# Side-chain swaps in a nanobody against an Actinomycetes THUMP-like domain-containing protein

The surface this nanobody covers is built mostly from beta strands, with small and hydrophobic side chains lying among a few charged ones. It belongs to a THUMP-like domain-containing protein from Actinomycetes, and the sequence here may be a single domain of it.

Target: MAQREARLPWARRFVVTEAMPFNVKRLRAALRDRGVGRLTVKKRGVSIEPDQLRRQLRLKGDASATCVLTRAGSTQVALLVSGP

Starting nanobody: QVQLVESGGGLVQAGGSLRLSCAVSGRTSSIFIVGWFRQAPGKEREFVAGILVESGYTYVADSAKGRFTISRDNAKNSVYLQMDSLKPEDTALYYCAAIVGVRHAILEEPEDYDYWGQGTQVTVSS

This is the structural model for those sequences.
């Protein structure tokens, strides 16, 4: 975010937490940049179906992450947490 | 506009507890995230914990996991940091900060936060 385009050294072992307006293409890009292939989806206050979302994301990679889908007012939000 | 005021800091012995408060005022309905940061002398500002205000979802940095808890009280427009099992290395000036409006942000990045409090000092003696 921070306009964080260049978290290039992905060999590191740390957790990065990003928040974004929910958008499948944006979420896919963020997860693929991190090499995430296994995604846990949690939700609160939204009707998005986790299994359907995972199919739409078409993820590849060895890393794992958790995505929280929620909302802020009328806007759906994704919170992405990735770790070792 | 949003204003943030921290309180609850002080001197405490190692192993002790403190509860920090972040009172939020102004256009509070626009707040997306409140985060706690800390800065020790000679060090960079470090993320401690954050909360997505409307949903209540929280995240705590690894250095504080299991010891610190972030929470909110919507009736009082306040966000709290409960700090347990305090260590001398937790000594720092603690800030709360807010991100306004839903947008792409890194919770750990201080530059993504729009408004900052003035800080409250926490000192942990060994």

All structures are computed, and every outcome comes from comparing predicted interfaces, with nothing measured. Numbering runs sequentially along each chain and follows no antibody scheme.

At the start, the binder's CDR3 lies along target residues T17 to P21. Its CDR2 reaches from V15 across V68, T70 and L79 to R44 of the target, while CDR1 contributes F32. Each trial alters the best design so far, which we call the working design.

Trial 1. With A105F, predicted binding goes down. Binder A105, in CDR3, makes a main-chain hydrogen bond with the backbone of target A19, and the variant has no reliable placement on the target. Phenylalanine can make the same bond in principle, so the likely difficulty is fitting a ring where two backbones come so close.

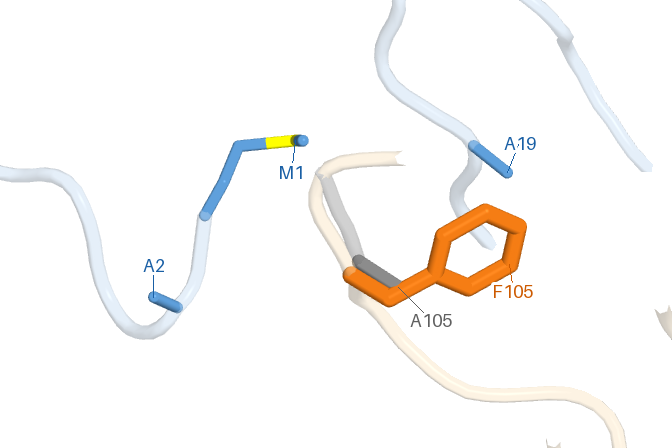
A105F overlaid on the earlier pose, with the old side chain gray, the new one orange, and target M1, A2 and A19 blue. In every panel, a dashed line is a polar contact in that particular model; the description keeps to bonds found in a majority of the models.

Trial 2. The predicted outcome of H104P/L107P is a loss of engagement. In the working design, binder H104 rests on target M20, and binder L107 both touches target T17 and pairs with its backbone. The variant's pose is uncertain. Proline lacks an amide hydrogen and restricts the chain, which could spoil this strand-like stretch of CDR3, though either swap might be responsible.

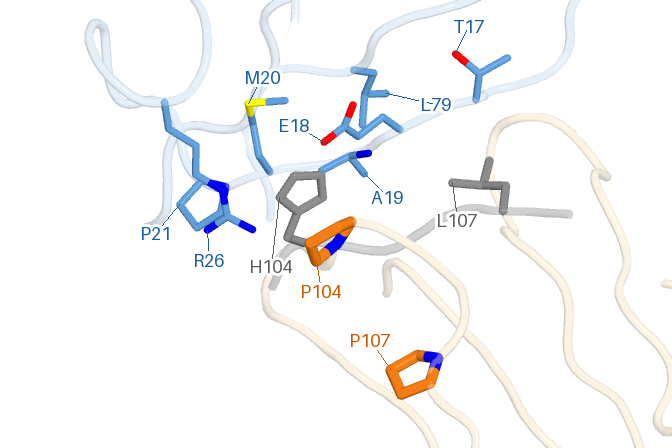
H104P/L107P with target T17 through P21, R26 and L79.

Trial 3. V102I/R103W makes the modelled binder less sticky toward the target. In CDR3, V102 nestles among target P21, T75 and V77, while its neighbor R103 only grazes target A19 to P21. No dependable complex emerges after the swaps. Added bulk is a plausible cause, but we cannot assign it to one position.

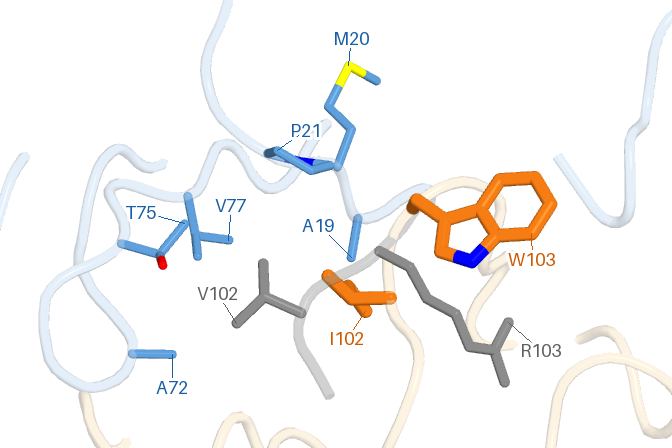
V102I/R103W overlaid on the earlier pose, near target A19, M20, P21, T75 and V77.

Trial 4. Carrying F32K, the binder is expected to bind less well than the working design. The CDR1 phenylalanine covers a nonpolar patch formed by target A19, A72 and V77, and the lysine variant cannot be placed with confidence. That patch offers no partner for a charge, so covering it with lysine is probably costly.

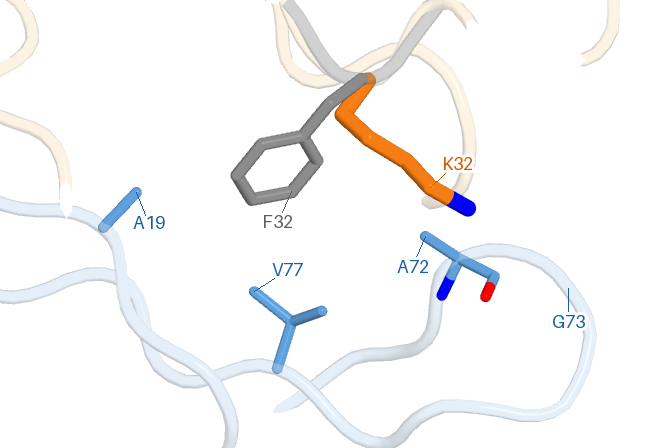
F32K overlaid on the earlier pose, beside target A19, A72, G73 and V77.

Trial 5. Predicted binding with S55D/Y59W improves greatly, and this becomes the working design. In CDR2, S55 touches target T70 and uses its backbone to hydrogen-bond to target R44. The aspartate instead forms a salt bridge with that arginine and a hydrogen bond to the threonine. Binder Y59 lies on target V15 and T17, whereas the tryptophan sits against target V16 and hydrogen-bonds to its backbone. The pose also shifts, bringing binder Y57 onto target R44 and binder L107 onto target A19. Both swaps make chemical sense, and this trial cannot divide the credit.

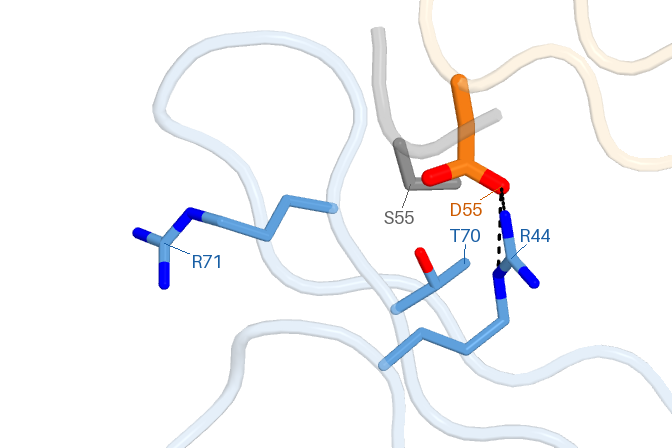
S55D with target R44, T70 and R71.

Trial 6. L52W renders the binder far less potent in predicted binding. By now L52, in CDR2, only brushes target T70, R71 and L79, which might suggest a gap to fill. Yet the tryptophan variant finds no convincing pose, so whatever room exists is probably too small or the wrong shape for an indole.

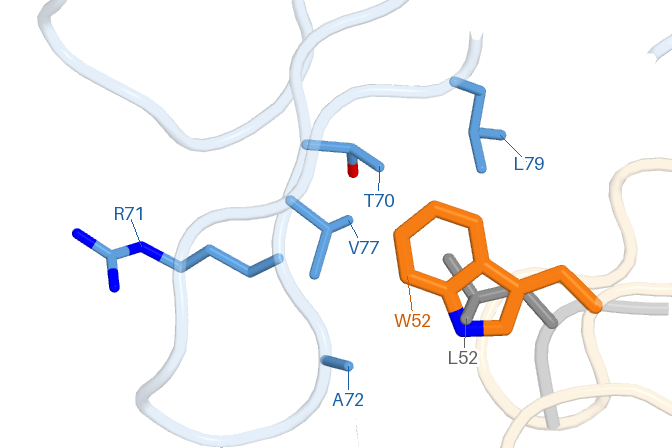
L52W with target T70, R71, A72, V77 and L79.

Trial 7. With E108D, computed binding drops sharply. Binder E108, in CDR3, makes only glancing contact with target V15 and T17, yet shortening it by one methylene leaves the binder's placement in doubt. The contacts do not explain so large a loss.

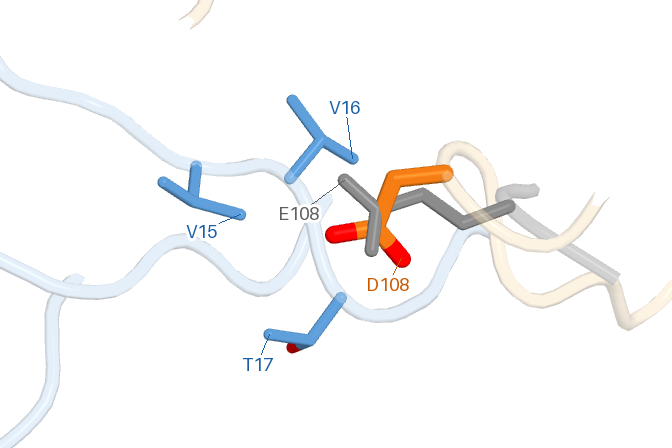
E108D with target V15, V16 and T17.

Trial 8. For modelled engagement, the outcome of E54K/H104E is a large loss. In the working design, binder E54 in CDR2 hydrogen-bonds to the backbone of target G73. Binder H104 hydrogen-bonds to target E18 and R26 while resting against E18 and M20. The swaps change the charge at both polar sites, and there is no trustworthy pose to show which suffers more.

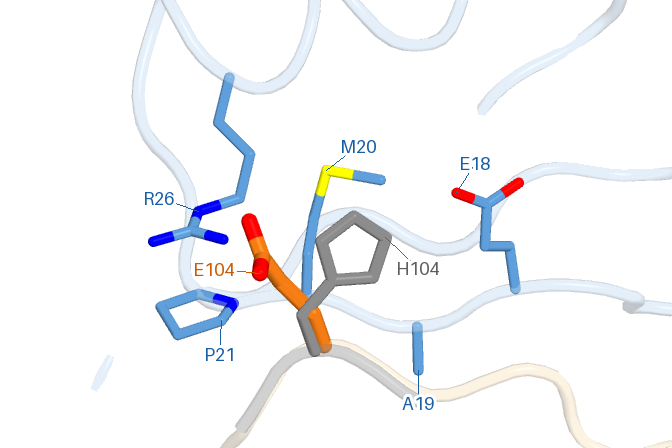
H104E, from E54K/H104E, overlaid on the earlier pose near target E18, M20 and R26.

Trial 9. H104E alone leaves the binder less sticky in the prediction. The glutamate keeps contact with target M20 and forms a salt bridge with target R26, but it also sits close to the negative charge of target E18. Elsewhere, binder D55 settles against target T70. Repulsion plausibly outweighs these gains, whereas histidine can hydrogen-bond to acid and base alike. The milder loss here suggests that E54K adds to the damage in trial 8.

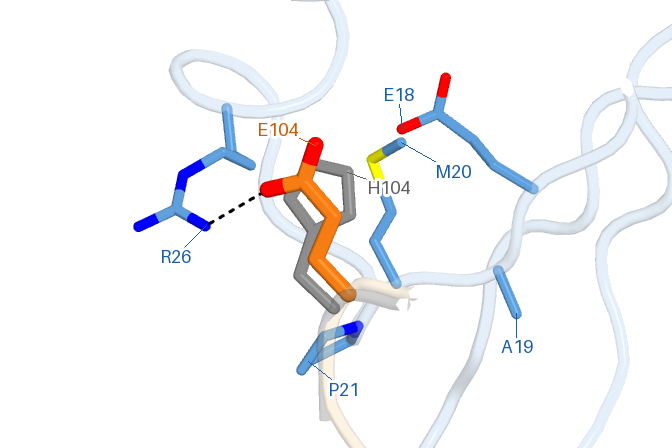
H104E with target E18 through P21 and R26.

Trial 10. Carrying E108L, the binder is predicted to bind better than the working design, and the swap is kept. Where glutamate hardly reaches the surface, leucine lies against target T17. A medium-sized aliphatic side chain probably suits the threonine's methyl group better than either acid tried here.

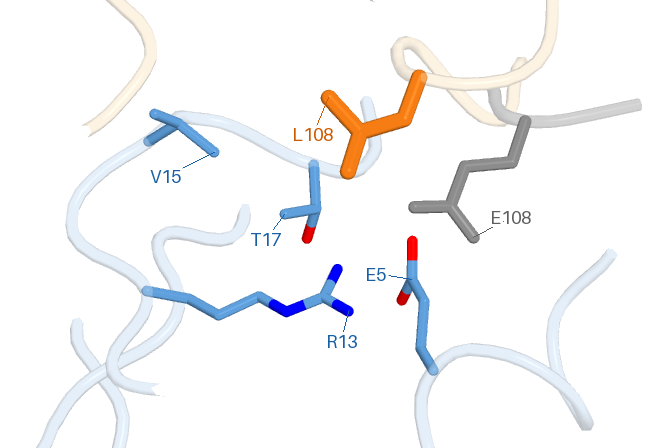
E108L with target E5, R13, V15 and T17.

Trial 11. Modelled binding with F32L/V102Q worsens greatly. Binder F32 covers target A19, A72 and V77, binder V102 meets target P21 and T75, and the variant has no well-defined pose. Shrinking one side chain and making the other polar may weaken this largely nonpolar part of the interface, though their separate effects are unknown.

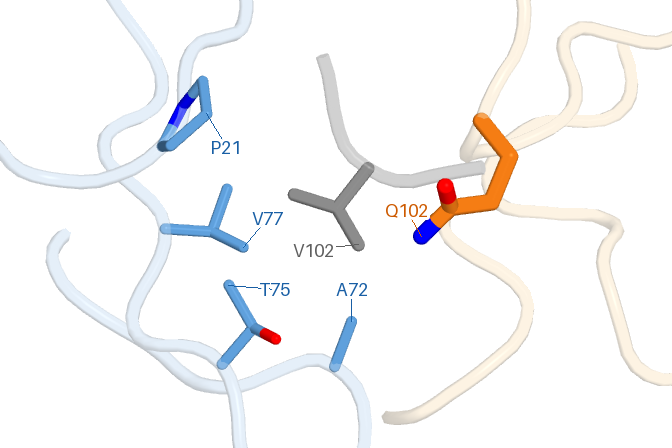
V102Q overlaid on the earlier pose, among target P21, A72, T75 and V77.

Trial 12. F32I/L108Y is predicted to make the binder far less potent at binding. Of the three target residues under the phenylalanine, isoleucine only skims A72. Tyrosine gives up leucine's packing on target T17 for marginal contact with V16 and T17. Binder Y57 also trades target R44 for V81, and binder V102 picks up target V77. Both swapped positions lose packing, so either could account for the decline.

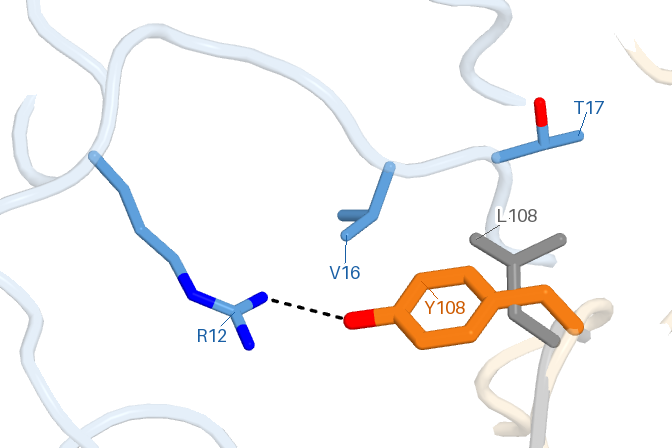
L108Y with target R12, V16 and T17, the earlier binder overlaid on the new pose.

Trial 13. With I106K, predicted binding goes up, and the lysine joins the working design. Both side chains at this CDR3 position lie against target E18, so the contacts alone do not explain the gain. A positive charge near that glutamate may help, although no salt bridge appears.

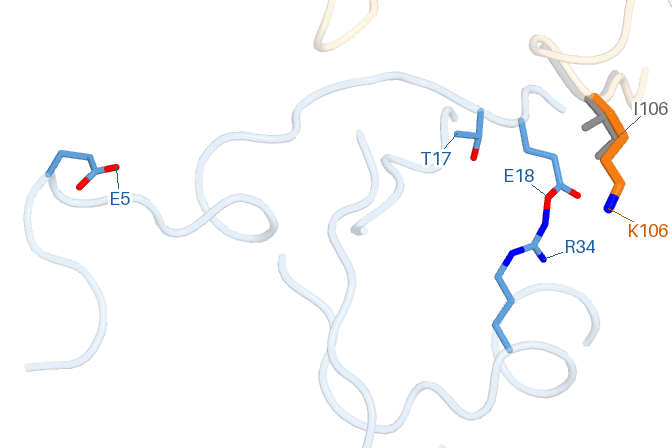
I106K with target E5, T17, E18 and R34.

Trial 14. The computed outcome of W59Y, which restores the starting residue, is a large loss of engagement. The tryptophan now covers target V15 and V16 and hydrogen-bonds to the V16 backbone, while tyrosine holds no consistent contact. Binder H104 also loses its packing on target E18, though binder L52 gains some on target L79. This single swap shows that tryptophan matters in the present design, probably through its broad ring and hydrogen bond together. It leaves open how much binder D55 contributes.

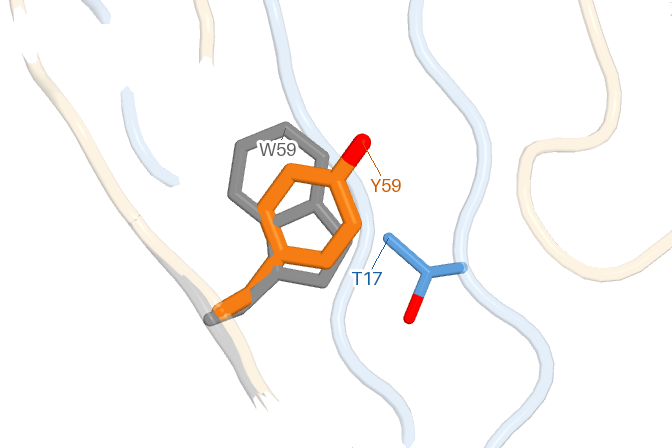
W59Y with target T17, the earlier binder overlaid on the new pose.

Trial 15. E54D leaves the modelled binder about as sticky as before, so the working design keeps glutamate. Either acid touches target A72 and hydrogen-bonds to the backbone of target G73, and the variant adds a contact between binder Y57 and target V16. The site appears to accept both side-chain lengths.

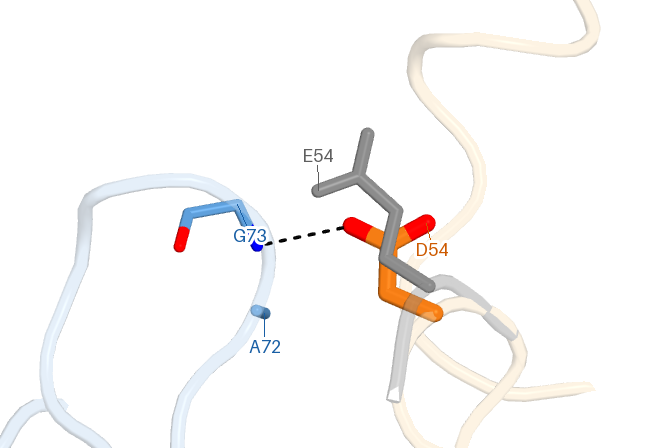
E54D with target A72 and G73.

Trial 16. Carrying R103F/L107M, the binder is predicted to bind much worse than the working design. Phenylalanine, like arginine, only grazes target A19 to P21. Methionine preserves leucine's contacts along target V16 to A19, including the backbone pairing with T17. The differences lie elsewhere: binder H104 and L108 lose their packing on target E18 and T17 respectively, while binder Y57 gains target V16. CDR3 may therefore sit less snugly, but neither swap can be singled out.

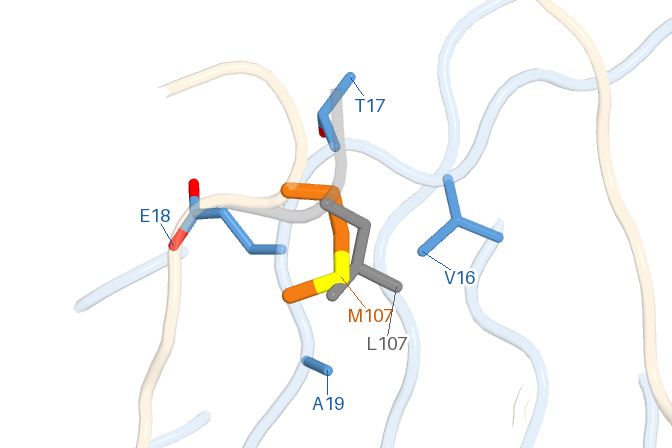
L107M with target V16, T17, E18 and A19.

The best design overall is the one from trial 13, carrying S55D/Y59W/I106K/E108L. It is predicted to bind far better than the start, and its interface is modelled with confidence.

Final nanobody: QVQLVESGGGLVQAGGSLRLSCAVSGRTSSIFIVGWFRQAPGKEREFVAGILVEDGYTWVADSAKGRFTISRDNAKNSVYLQMDSLKPEDTALYYCAAIVGVRHAKLLEPEDYDYWGQGTQVTVSS

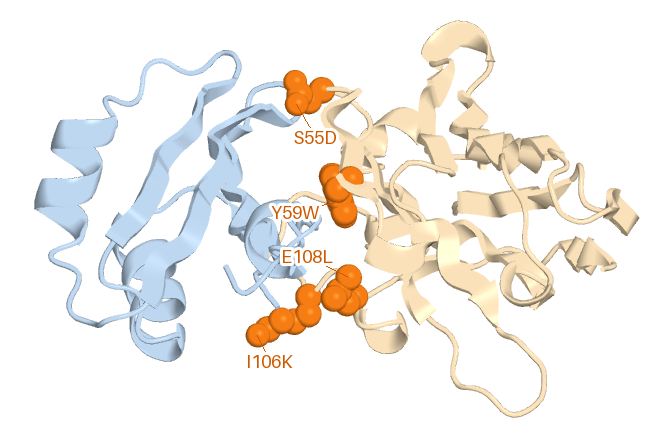
The final complex, with the target pale blue, the binder pale orange, and side chains that differ from the start as orange spheres.

The predictions favor a CDR3 that lies closely along the target strand, with binder A105 and L107 pairing with the backbone of target A19 and T17. Around that pairing, they prefer a small residue at 105, histidine at 104 between target E18 and R26, lysine at 106 beside target E18, and leucine at 108 on target T17. Binder F32 and V102 cover the neighboring nonpolar surface. Every variant replacing either fares worse, although only F32K is tested alone.

In CDR2, the predictions favor tryptophan at 59 against target V15 and V16. The favored design also has aspartate at 55 facing target R44 and T70, tyrosine at 57 over target R44, V68 and L79, and an acid at 54 by target G73. Its framework residues D62 and K65 add a salt bridge to target R13 and a hydrogen bond to the backbone of target R12 respectively, though no trial tests them.

On the binder, the predictions argue against large rings at 52 and 105, lysine at 32, glutamate at 104, aspartate at 108 and a return to tyrosine at 59. Prolines along the CDR3 pairing and aromatics at 103 also look unfavorable, with the caution that this evidence comes only from paired swaps.